How does an antibody grip a surface where long, positively charged side chains lie among tyrosine rings and small hydrophobic patches? Charges need partners as they leave water, while rings need close packing. That is our problem on a DUF5776 domain-containing protein from Enterococcus faecalis. Every structure and every verdict on binding here comes from computation, not experiment.

Our target: MQGIEYSSNGYPRLVTPQGYLTARKDIVLAAISNIDKYYTANPGRVVVMKDETFYNNADFTSKGAAVKKNTLVEVQGIEYSSNGYPRLVTRKGYLTARKDIVSAAISNIDNYYTENPVKIVMLVNDRYYTDLEFKTPGSPVKKGTTIRVQGIEYSKNGYPRLKTSQGYITSNKRYVQKVN

Our starting Fv: VH: EVKLHQSGAELVNPGASVKISCKAPGYSDTVEPYEWVKQRPGHGLEWIGEIRPSTGKTNYNEKFKDKATFTADTSSNTAYMQLSSLTSDDSAVYYCAKFVDFYWGQGTTVTVSS VL: DIELTQSPSSMYASLGERVTITCKASQDIENRLNWFQQKPGKSPKTLIYHFDFLNDGVPSRFSGSGSGQDYSLIISSLEFEDMGIYYCLQLFELPYTFGGGTKLELK

Folding the sequences together gives this model.
Amino acid sequence: MQGIEYSSNGYPRLVTPQGYLTARKDIVLAAISNIDKYYTANPGRVVVMKDETFYNNADFTSKGAAVKKNTLVEVQGIEYSSNGYPRLVTRKGYLTARKDIVSAAISNIDNYYTENPVKIVMLVNDRYYTDLEFKTPGSPVKKGTTIRVQGIEYSKNGYPRLKTSQGYITSNKRYVQKVN
Amino acid sequence: EVKLHQSGAELVNPGASVKISCKAPGYSDTVEPYEWVKQRPGHGLEWIGEIRPSTGKTNYNEKFKDKATFTADTSSNTAYMQLSSLTSDDSAVYYCAKFVDFYWGQGTTVTVSS
Amino acid sequence: DIELTQSPSSMYASLGERVTITCKASQDIENRLNWFQQKPGKSPKTLIYHFDFLNDGVPSRFSGSGSGQDYSLIISSLEFEDMGIYYCLQLFELPYTFGGGTKLELK
Repeated sequence: MQGIEYSSNGYPRLVTPQGYLTARKDIVLAAISNIDKYYTANPGRVVVMKDETFYNNADFTSKGAAVKKNTLVEVQGIEYSSNGYPRLVTRKGYLTARKDIVSAAISNIDNYYTENPVKIVMLVNDRYYTDLEFKTPGSPVKKGTTIRVQGIEYSKNGYPRLKTSQGYITSNKRYVQKVN
Repeated sequence: EVKLHQSGAELVNPGASVKISCKAPGYSDTVEPYEWVKQRPGHGLEWIGEIRPSTGKTNYNEKFKDKATFTADTSSNTAYMQLSSLTSDDSAVYYCAKFVDFYWGQGTTVTVSS
Repeated sequence: DIELTQSPSSMYASLGERVTITCKASQDIENRLNWFQQKPGKSPKTLIYHFDFLNDGVPSRFSGSGSGQDYSLIISSLEFEDMGIYYCLQLFELPYTFGGGTKLELK
């Protein structure tokens, strides 16, 4: 009596004496027309680009802990909500997979400071920038200059930047070194 | 005024190895890496890799990781590059450099006989 | 690997002429671009670093400009000693890569 049948678009359904059941929640997800705006493969780590909430479930009906903008989060995998939205699975719960809300971290992010080093020394002659994208050059800074760091903010493409009183500077450990 | 002094020209047989030295005179900055660069006519310039003398940490261009081996001796301010299993494609001028201080060696010509 | 495309590969120019040499990167390199000159049989000499910083001892007729993927070396008034081959070099990500070079000759 029971078995598996396929819908006209290829989704499996469980056949029961009472009718059809969805075989798996994640199979319904192939119908979502805006899936391109979401991560559907595990990005590894993401930066939260807007203040957000972890959720206790994939359907986002039970709120968990808050997560602030500029937080780096490790992603364990992807699961789908009952209505077909991909969700990032994390140690702290479920997080949105929307690419305008989270951004995949750069593949070489371990070459960068991602926690505020508080104070750094310049290893090269370099410069400040007024923006996170490093499009607008600011004042130069000499090798050997010690700089207080106020925090870390991320560019659109997931590059960490050191925020200082004079602007943004590279977080790359080839060019700056934590001191003290 | 050459700031990095390299060992002299080498004429070698195919399959042999050579070791090129690069000495920083009168100054030691063990934090800045030594960079190694290959130059051939018609093939431009290629970065081979680097060694940070303070830690011994190396980074190799994947193209050269089975060709080149870097070492450094901080007590003598000297870096070394060994090239192994030489072929005619390895005939080139090889430079050492420091890209932060803008030092370049004079180059070492390696000629692999045919 | 980040590819740097220099243009032109060679050129002739007259004394006093403004010369522009370009370097295009295959991705944004965050201004981590150096320019250097090499004369025949000589070691390279760094002219410009971090896209527009003039290296000590380099004449003020040399300048750099650009951002993102597109960079230029400018010689405001060409002099006889400026003959040679000019290269760009990116220092943004390993492996470091060079442009193909621009040979500059006087007419």

Antibody residues are marked VH or VL, and unmarked residues are the target's. Numbering runs sequentially along each chain.

## Candidate 1

We begin with VH p.Pro33Asn, VL p.Tyr49Arg and VL p.Asp52Ser, and predicted binding is greatly reduced. Originally, VL Tyr49 hydrogen-bonds to Asn125 and VL Asp52 pairs with Arg127. Making this region more positive may repel Arg127, but the new complex cannot be placed reliably. The start remains our working design.

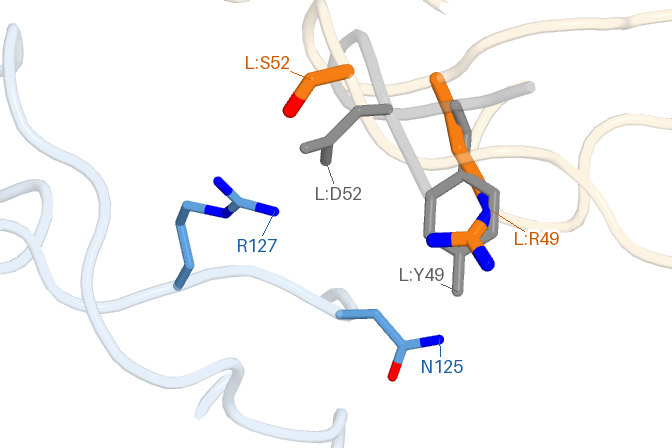
VL p.Tyr49Arg and VL p.Asp52Ser, old side chains gray and new orange, with target Asn125 and Arg127 in blue. Here and below, any dashes link polar atoms that lie close in one sampled model; the description keeps to bonds found in a majority of the models.

## Candidate 2

With VL p.Asn31His, the modelled interaction gets stronger. This CDR-L1 position keeps its hydrogen bond to Tyr129, and the new ring also rests against Tyr129 and Pro137, which probably explains the gain. We carry it forward.

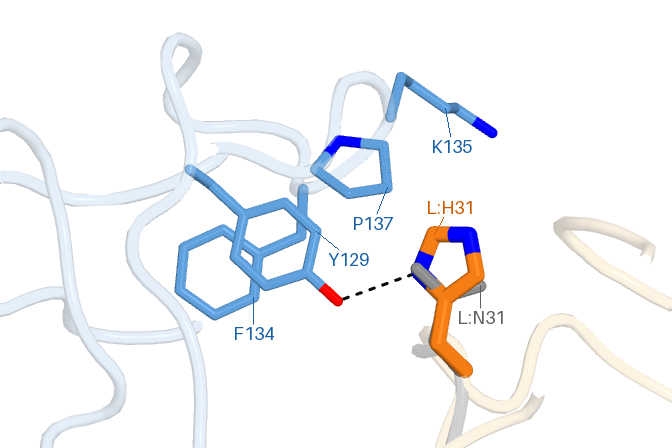
VL p.Asn31His beside Tyr129 and Pro137.

## Candidate 3

Next, VL p.Phe53Asn ranks worse than the working design. In CDR-L2, phenylalanine covers Asp126, Arg127 and Pro140, whereas asparagine only grazes Arg127. Even charged neighbours, it seems, offer useful surface to a ring.

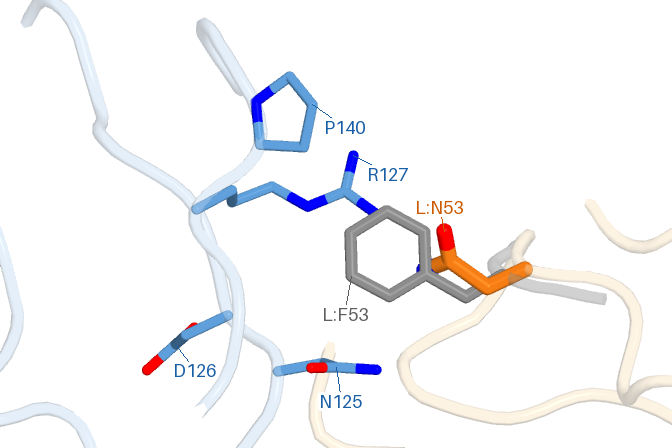
VL p.Phe53Asn with Asp126, Arg127 and Pro140.

## Candidate 4

Combine VL p.His31Arg, VL p.Phe51Asp and VL p.Leu91Phe, and the predicted effect is negative. VL Arg31 preserves packing but drops the Tyr129 hydrogen bond, and VL Asp51 gives up the ring's fit against Arg127 and Pro137. New packing between VL Phe91 and Tyr175 apparently cannot compensate.

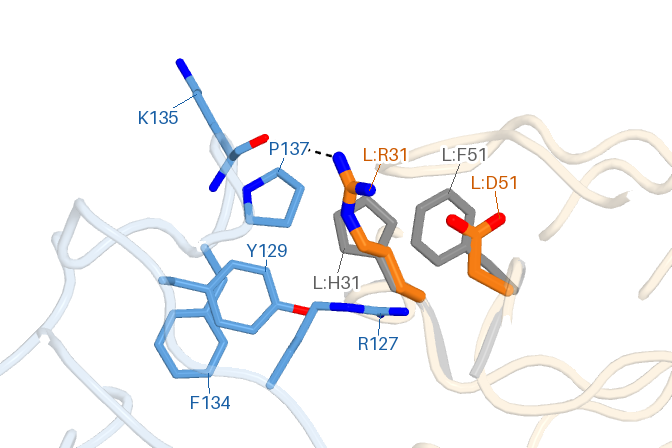
VL p.His31Arg and VL p.Phe51Asp near Arg127, Tyr129 and Pro137.

## Candidate 5

With VH p.Val31Ile, VL p.Glu30Trp and VL p.Phe92Met, the modelled interaction gets much weaker. Tryptophan reaches Tyr159 but forfeits glutamate's salt bridge to Arg161, plausibly a costly exchange. Methionine still meets Tyr159, while isoleucine largely slips off Leu123.

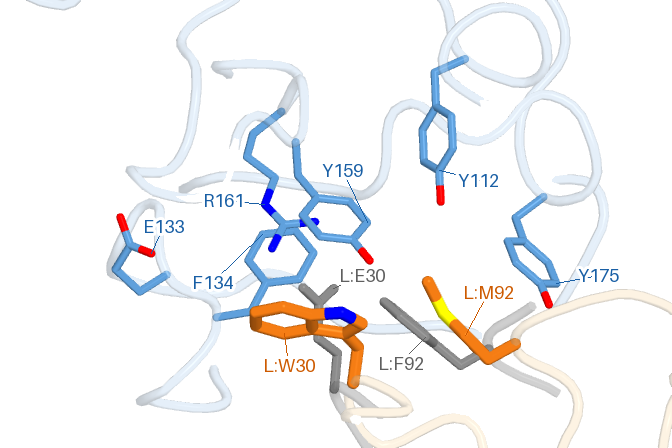
VL p.Glu30Trp and VL p.Phe92Met among Phe134, Tyr159 and Arg161.

## Candidate 6

After VH p.Asp101Val, VL p.Phe51Val and VL p.Leu94Ile, predicted binding is essentially unchanged. A salt bridge to Lys143 disappears, as does packing against Arg127 and Pro137. Others may compensate: VH Glu32 takes over Lys143, and VH Phe99 meets Arg174 and Tyr175. We keep the working design.

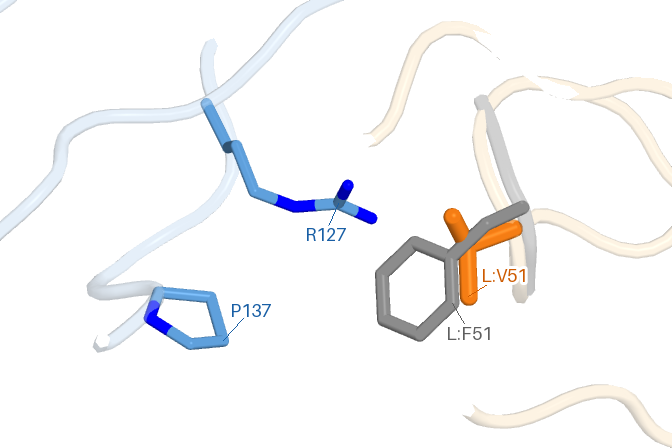
VL p.Phe51Val beside Arg127 and Pro137.

## Candidate 7

The combination of VL p.Asp28Ile, VL p.Arg32Tyr and VL p.Phe51Asn ranks far worse. Tyrosine still lies against Tyr175, but offers Asp126 a hydrogen bond in place of arginine's salt bridge. Asparagine lets go of Arg127 and Pro137. Both losses may matter; VL position 28 makes no lasting contact either way.

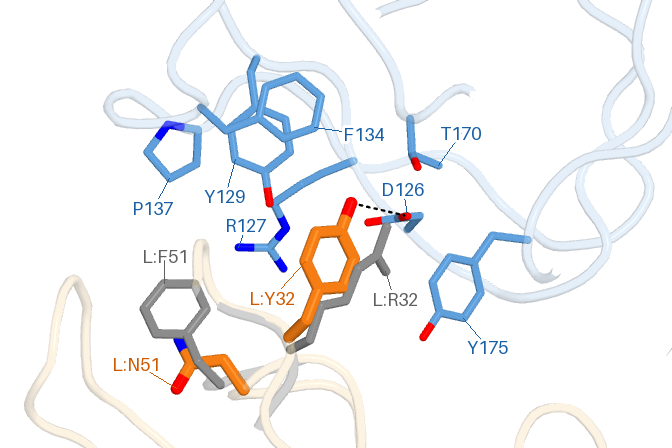
VL p.Arg32Tyr and VL p.Phe51Asn with Asp126, Arg127, Pro137 and Tyr175.

## Candidate 8

Now take VH p.Val31Arg, VH p.Pro33Tyr and VL p.Tyr96Phe: predicted binding is improved. In CDR-H1, arginine retains the Leu123 contact and hydrogen-bonds to Gln177, while tyrosine lies against Arg174, which proline only brushed. VL Phe96 keeps its Arg174 packing but loses a hydrogen bond. Broader coverage probably helps, and all three enter the working design.

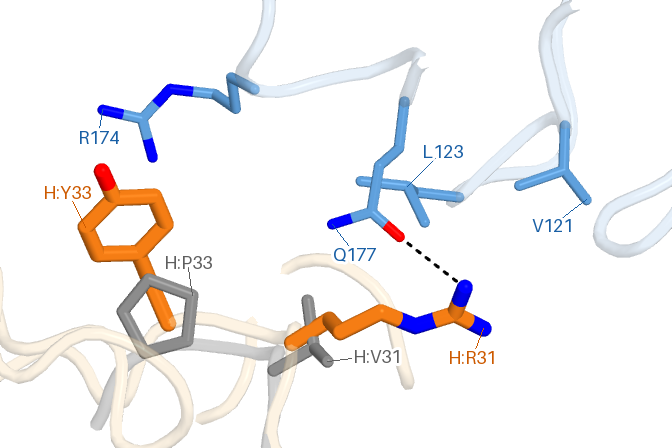
VH p.Val31Arg and VH p.Pro33Tyr near Leu123, Arg174 and Gln177.

## Candidate 9

For VL p.Arg32Gly, VL p.Phe51Tyr and VL p.Phe96Trp, the predicted effect is strongly negative. The new rings still meet Arg127 and Arg174 respectively, though tyrosine misses Pro137. Glycine is my main suspect, since it removes both the Asp126 salt bridge and packing against Tyr175.

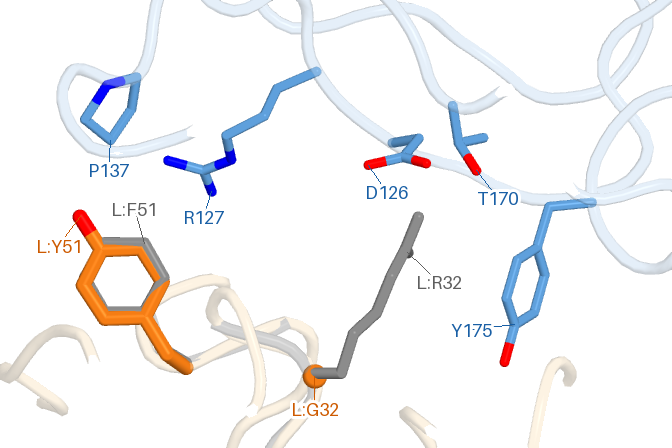
VL p.Phe51Tyr and VL p.Arg32Gly with Asp126, Arg127, Pro137 and Tyr175.

## Candidate 10

Together, VH p.Arg31Tyr, VH p.Glu50Ile and VL p.Arg32Ser rank far worse. The outgoing residues hold Gln177, Arg174 and Asp126 respectively, the last two through salt bridges. Losing those pairs could explain the result, but no trustworthy arrangement emerges for us to inspect.

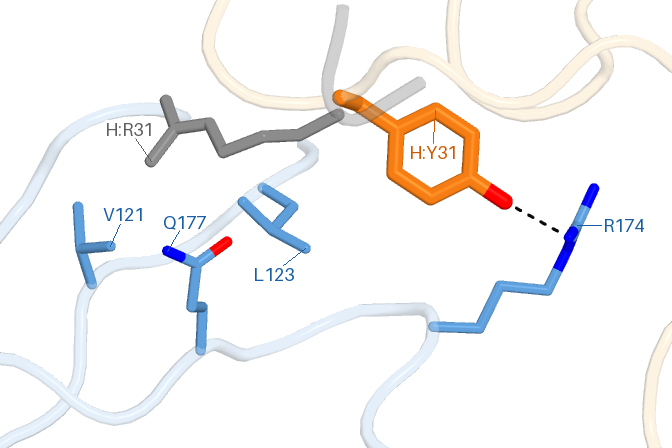
VH p.Arg31Tyr beside Leu123 and Gln177.

## Candidate 11

Introducing VH p.Arg31Lys, VH p.Tyr33Pro and VH p.Lys57Asp leaves predicted binding about the same. Lysine keeps the Gln177 hydrogen bond, but packing against Leu123 and Arg174 diminishes, and aspartate finds no stable partner. The contacts don't explain this tolerance. Our working design stands.

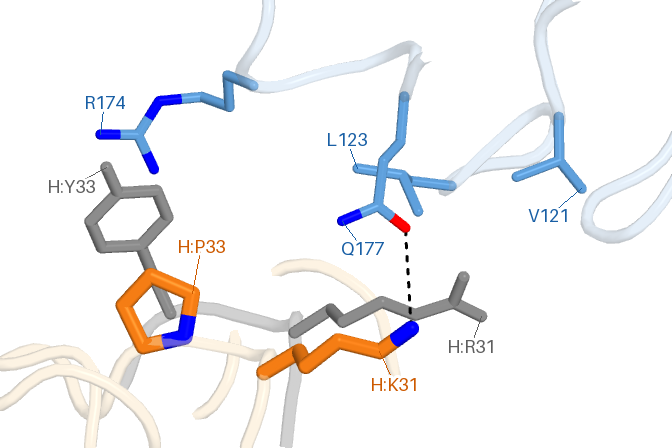
VH p.Arg31Lys and VH p.Tyr33Pro near Leu123, Arg174 and Gln177.

## Candidate 12

With VH p.Glu32Leu, VH p.Val100Pro and VH p.Asp101Glu, the predicted effect is positive. Two salt bridges to Lys143 vanish, but leucine settles against Leu123, proline maintains the Val124 contact, and neighbouring VH Phe99 in CDR-H3 engages Arg174 and Tyr175. Nonpolar packing seems to outweigh these particular charge pairs. We adopt all three.

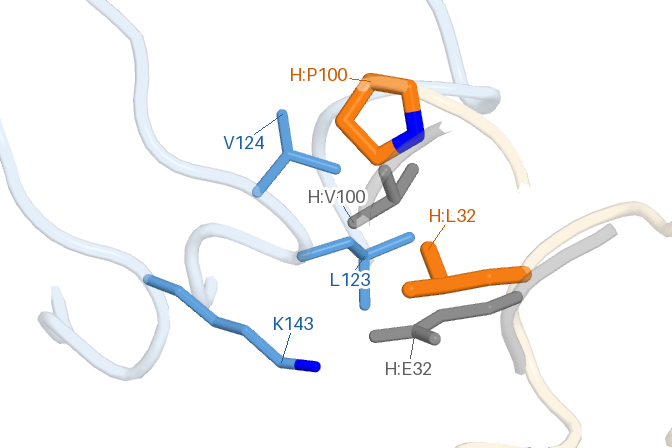
VH p.Glu32Leu and VH p.Val100Pro with Leu123, Val124 and Lys143.

## Candidate 13

Following VH p.Tyr33Gln, VL p.Glu30Asp and VL p.Phe96Asn, the modelled interaction gets weaker. Aspartate reproduces glutamate's contacts, including the Arg161 salt bridge. Suspicion therefore falls on removing two rings from Arg174, even though asparagine hydrogen-bonds to it.

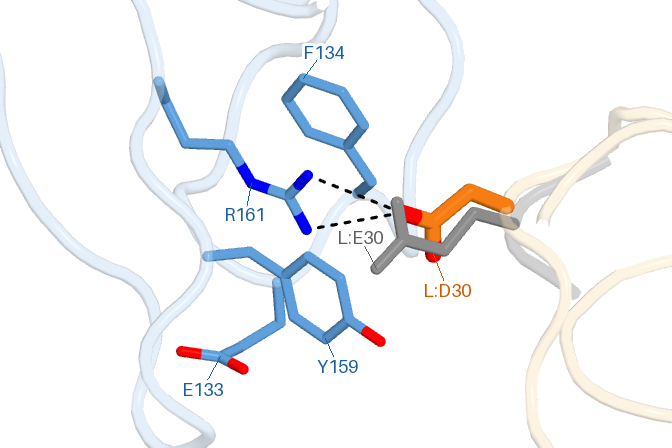
VL p.Glu30Asp beside Phe134 and Arg161.

## Candidate 14

Here VH p.Glu50Gly, VL p.Arg32Tyr and VL p.Glu93Tyr reduce predicted binding. VL Tyr93 gains packing against Ile106 and Tyr159 and hydrogen bonds to Ser107 and Asn108. The other replacements, however, remove salt bridges to Arg174 and Asp126, which likely matter more.

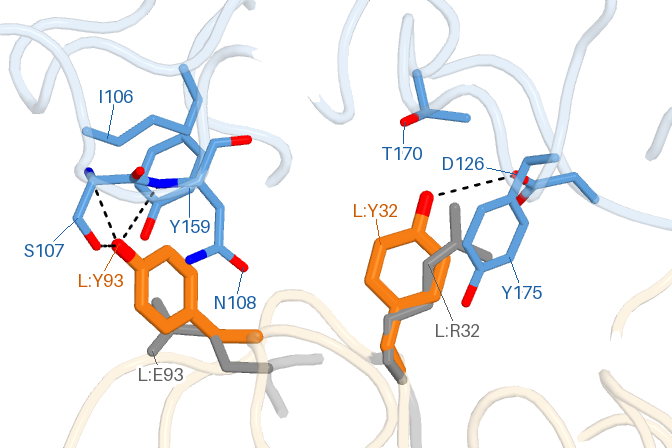
VL p.Arg32Tyr and VL p.Glu93Tyr among Ser107, Asp126, Tyr159 and Tyr175.

## Candidate 15

A candidate carrying VH p.Asn59Asp, VL p.Phe92Val and VL p.Glu93Met ranks worse. Aspartate and methionine replace residues with only marginal contacts. Valine still touches Tyr159, but VL Glu30 loses its hold on Tyr129 and Phe134, so the CDR-L3 ring may help position that neighbouring loop.

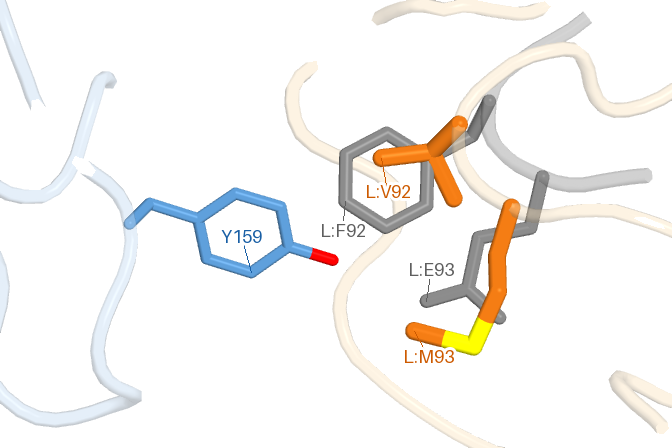
VL p.Phe92Val and VL p.Glu93Met beside Tyr159.

## What the predictions favor

Candidate 12 is best overall and ranks far above the start, combining its own replacements with those of candidates 2 and 8.

Its sequence: VH: EVKLHQSGAELVNPGASVKISCKAPGYSDTRLYYEWVKQRPGHGLEWIGEIRPSTGKTNYNEKFKDKATFTADTSSNTAYMQLSSLTSDDSAVYYCAKFPEFYWGQGTTVTVSS VL: DIELTQSPSSMYASLGERVTITCKASQDIEHRLNWFQQKPGKSPKTLIYHFDFLNDGVPSRFSGSGSGQDYSLIISSLEFEDMGIYYCLQLFELPFTFGGGTKLELK

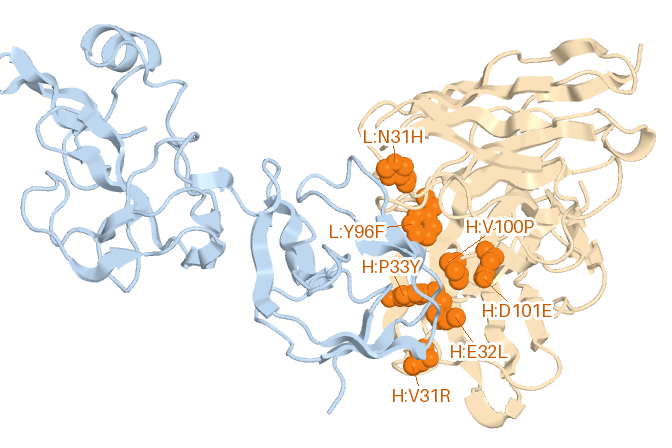
The final complex, target pale blue and antibody pale orange, with side chains that differ from the start as orange spheres.

So what does this target want? The predictions favor particular charge pairs: VL Arg32 with Asp126, and acids at VL 30, VL 52 and VH 50 facing Arg161, Arg127 and Arg174. Salt bridges to Lys143 look more negotiable.

Around those pairs, they favor rings. The clearest evidence, from single replacements, supports VL His31 against Tyr129 and Pro137, and VL Phe53 across Asp126, Arg127 and Pro140. Grouped replacements suggest aromatics around Arg174, VL Phe92 against Tyr159, and nonpolar side chains at VH 32 and VH 100 against Leu123 and Val124.

For predicted binding, avoid neutralizing the favored charge pairs or trading well-packed VL rings for small polar side chains, even when a new hydrogen bond is on offer.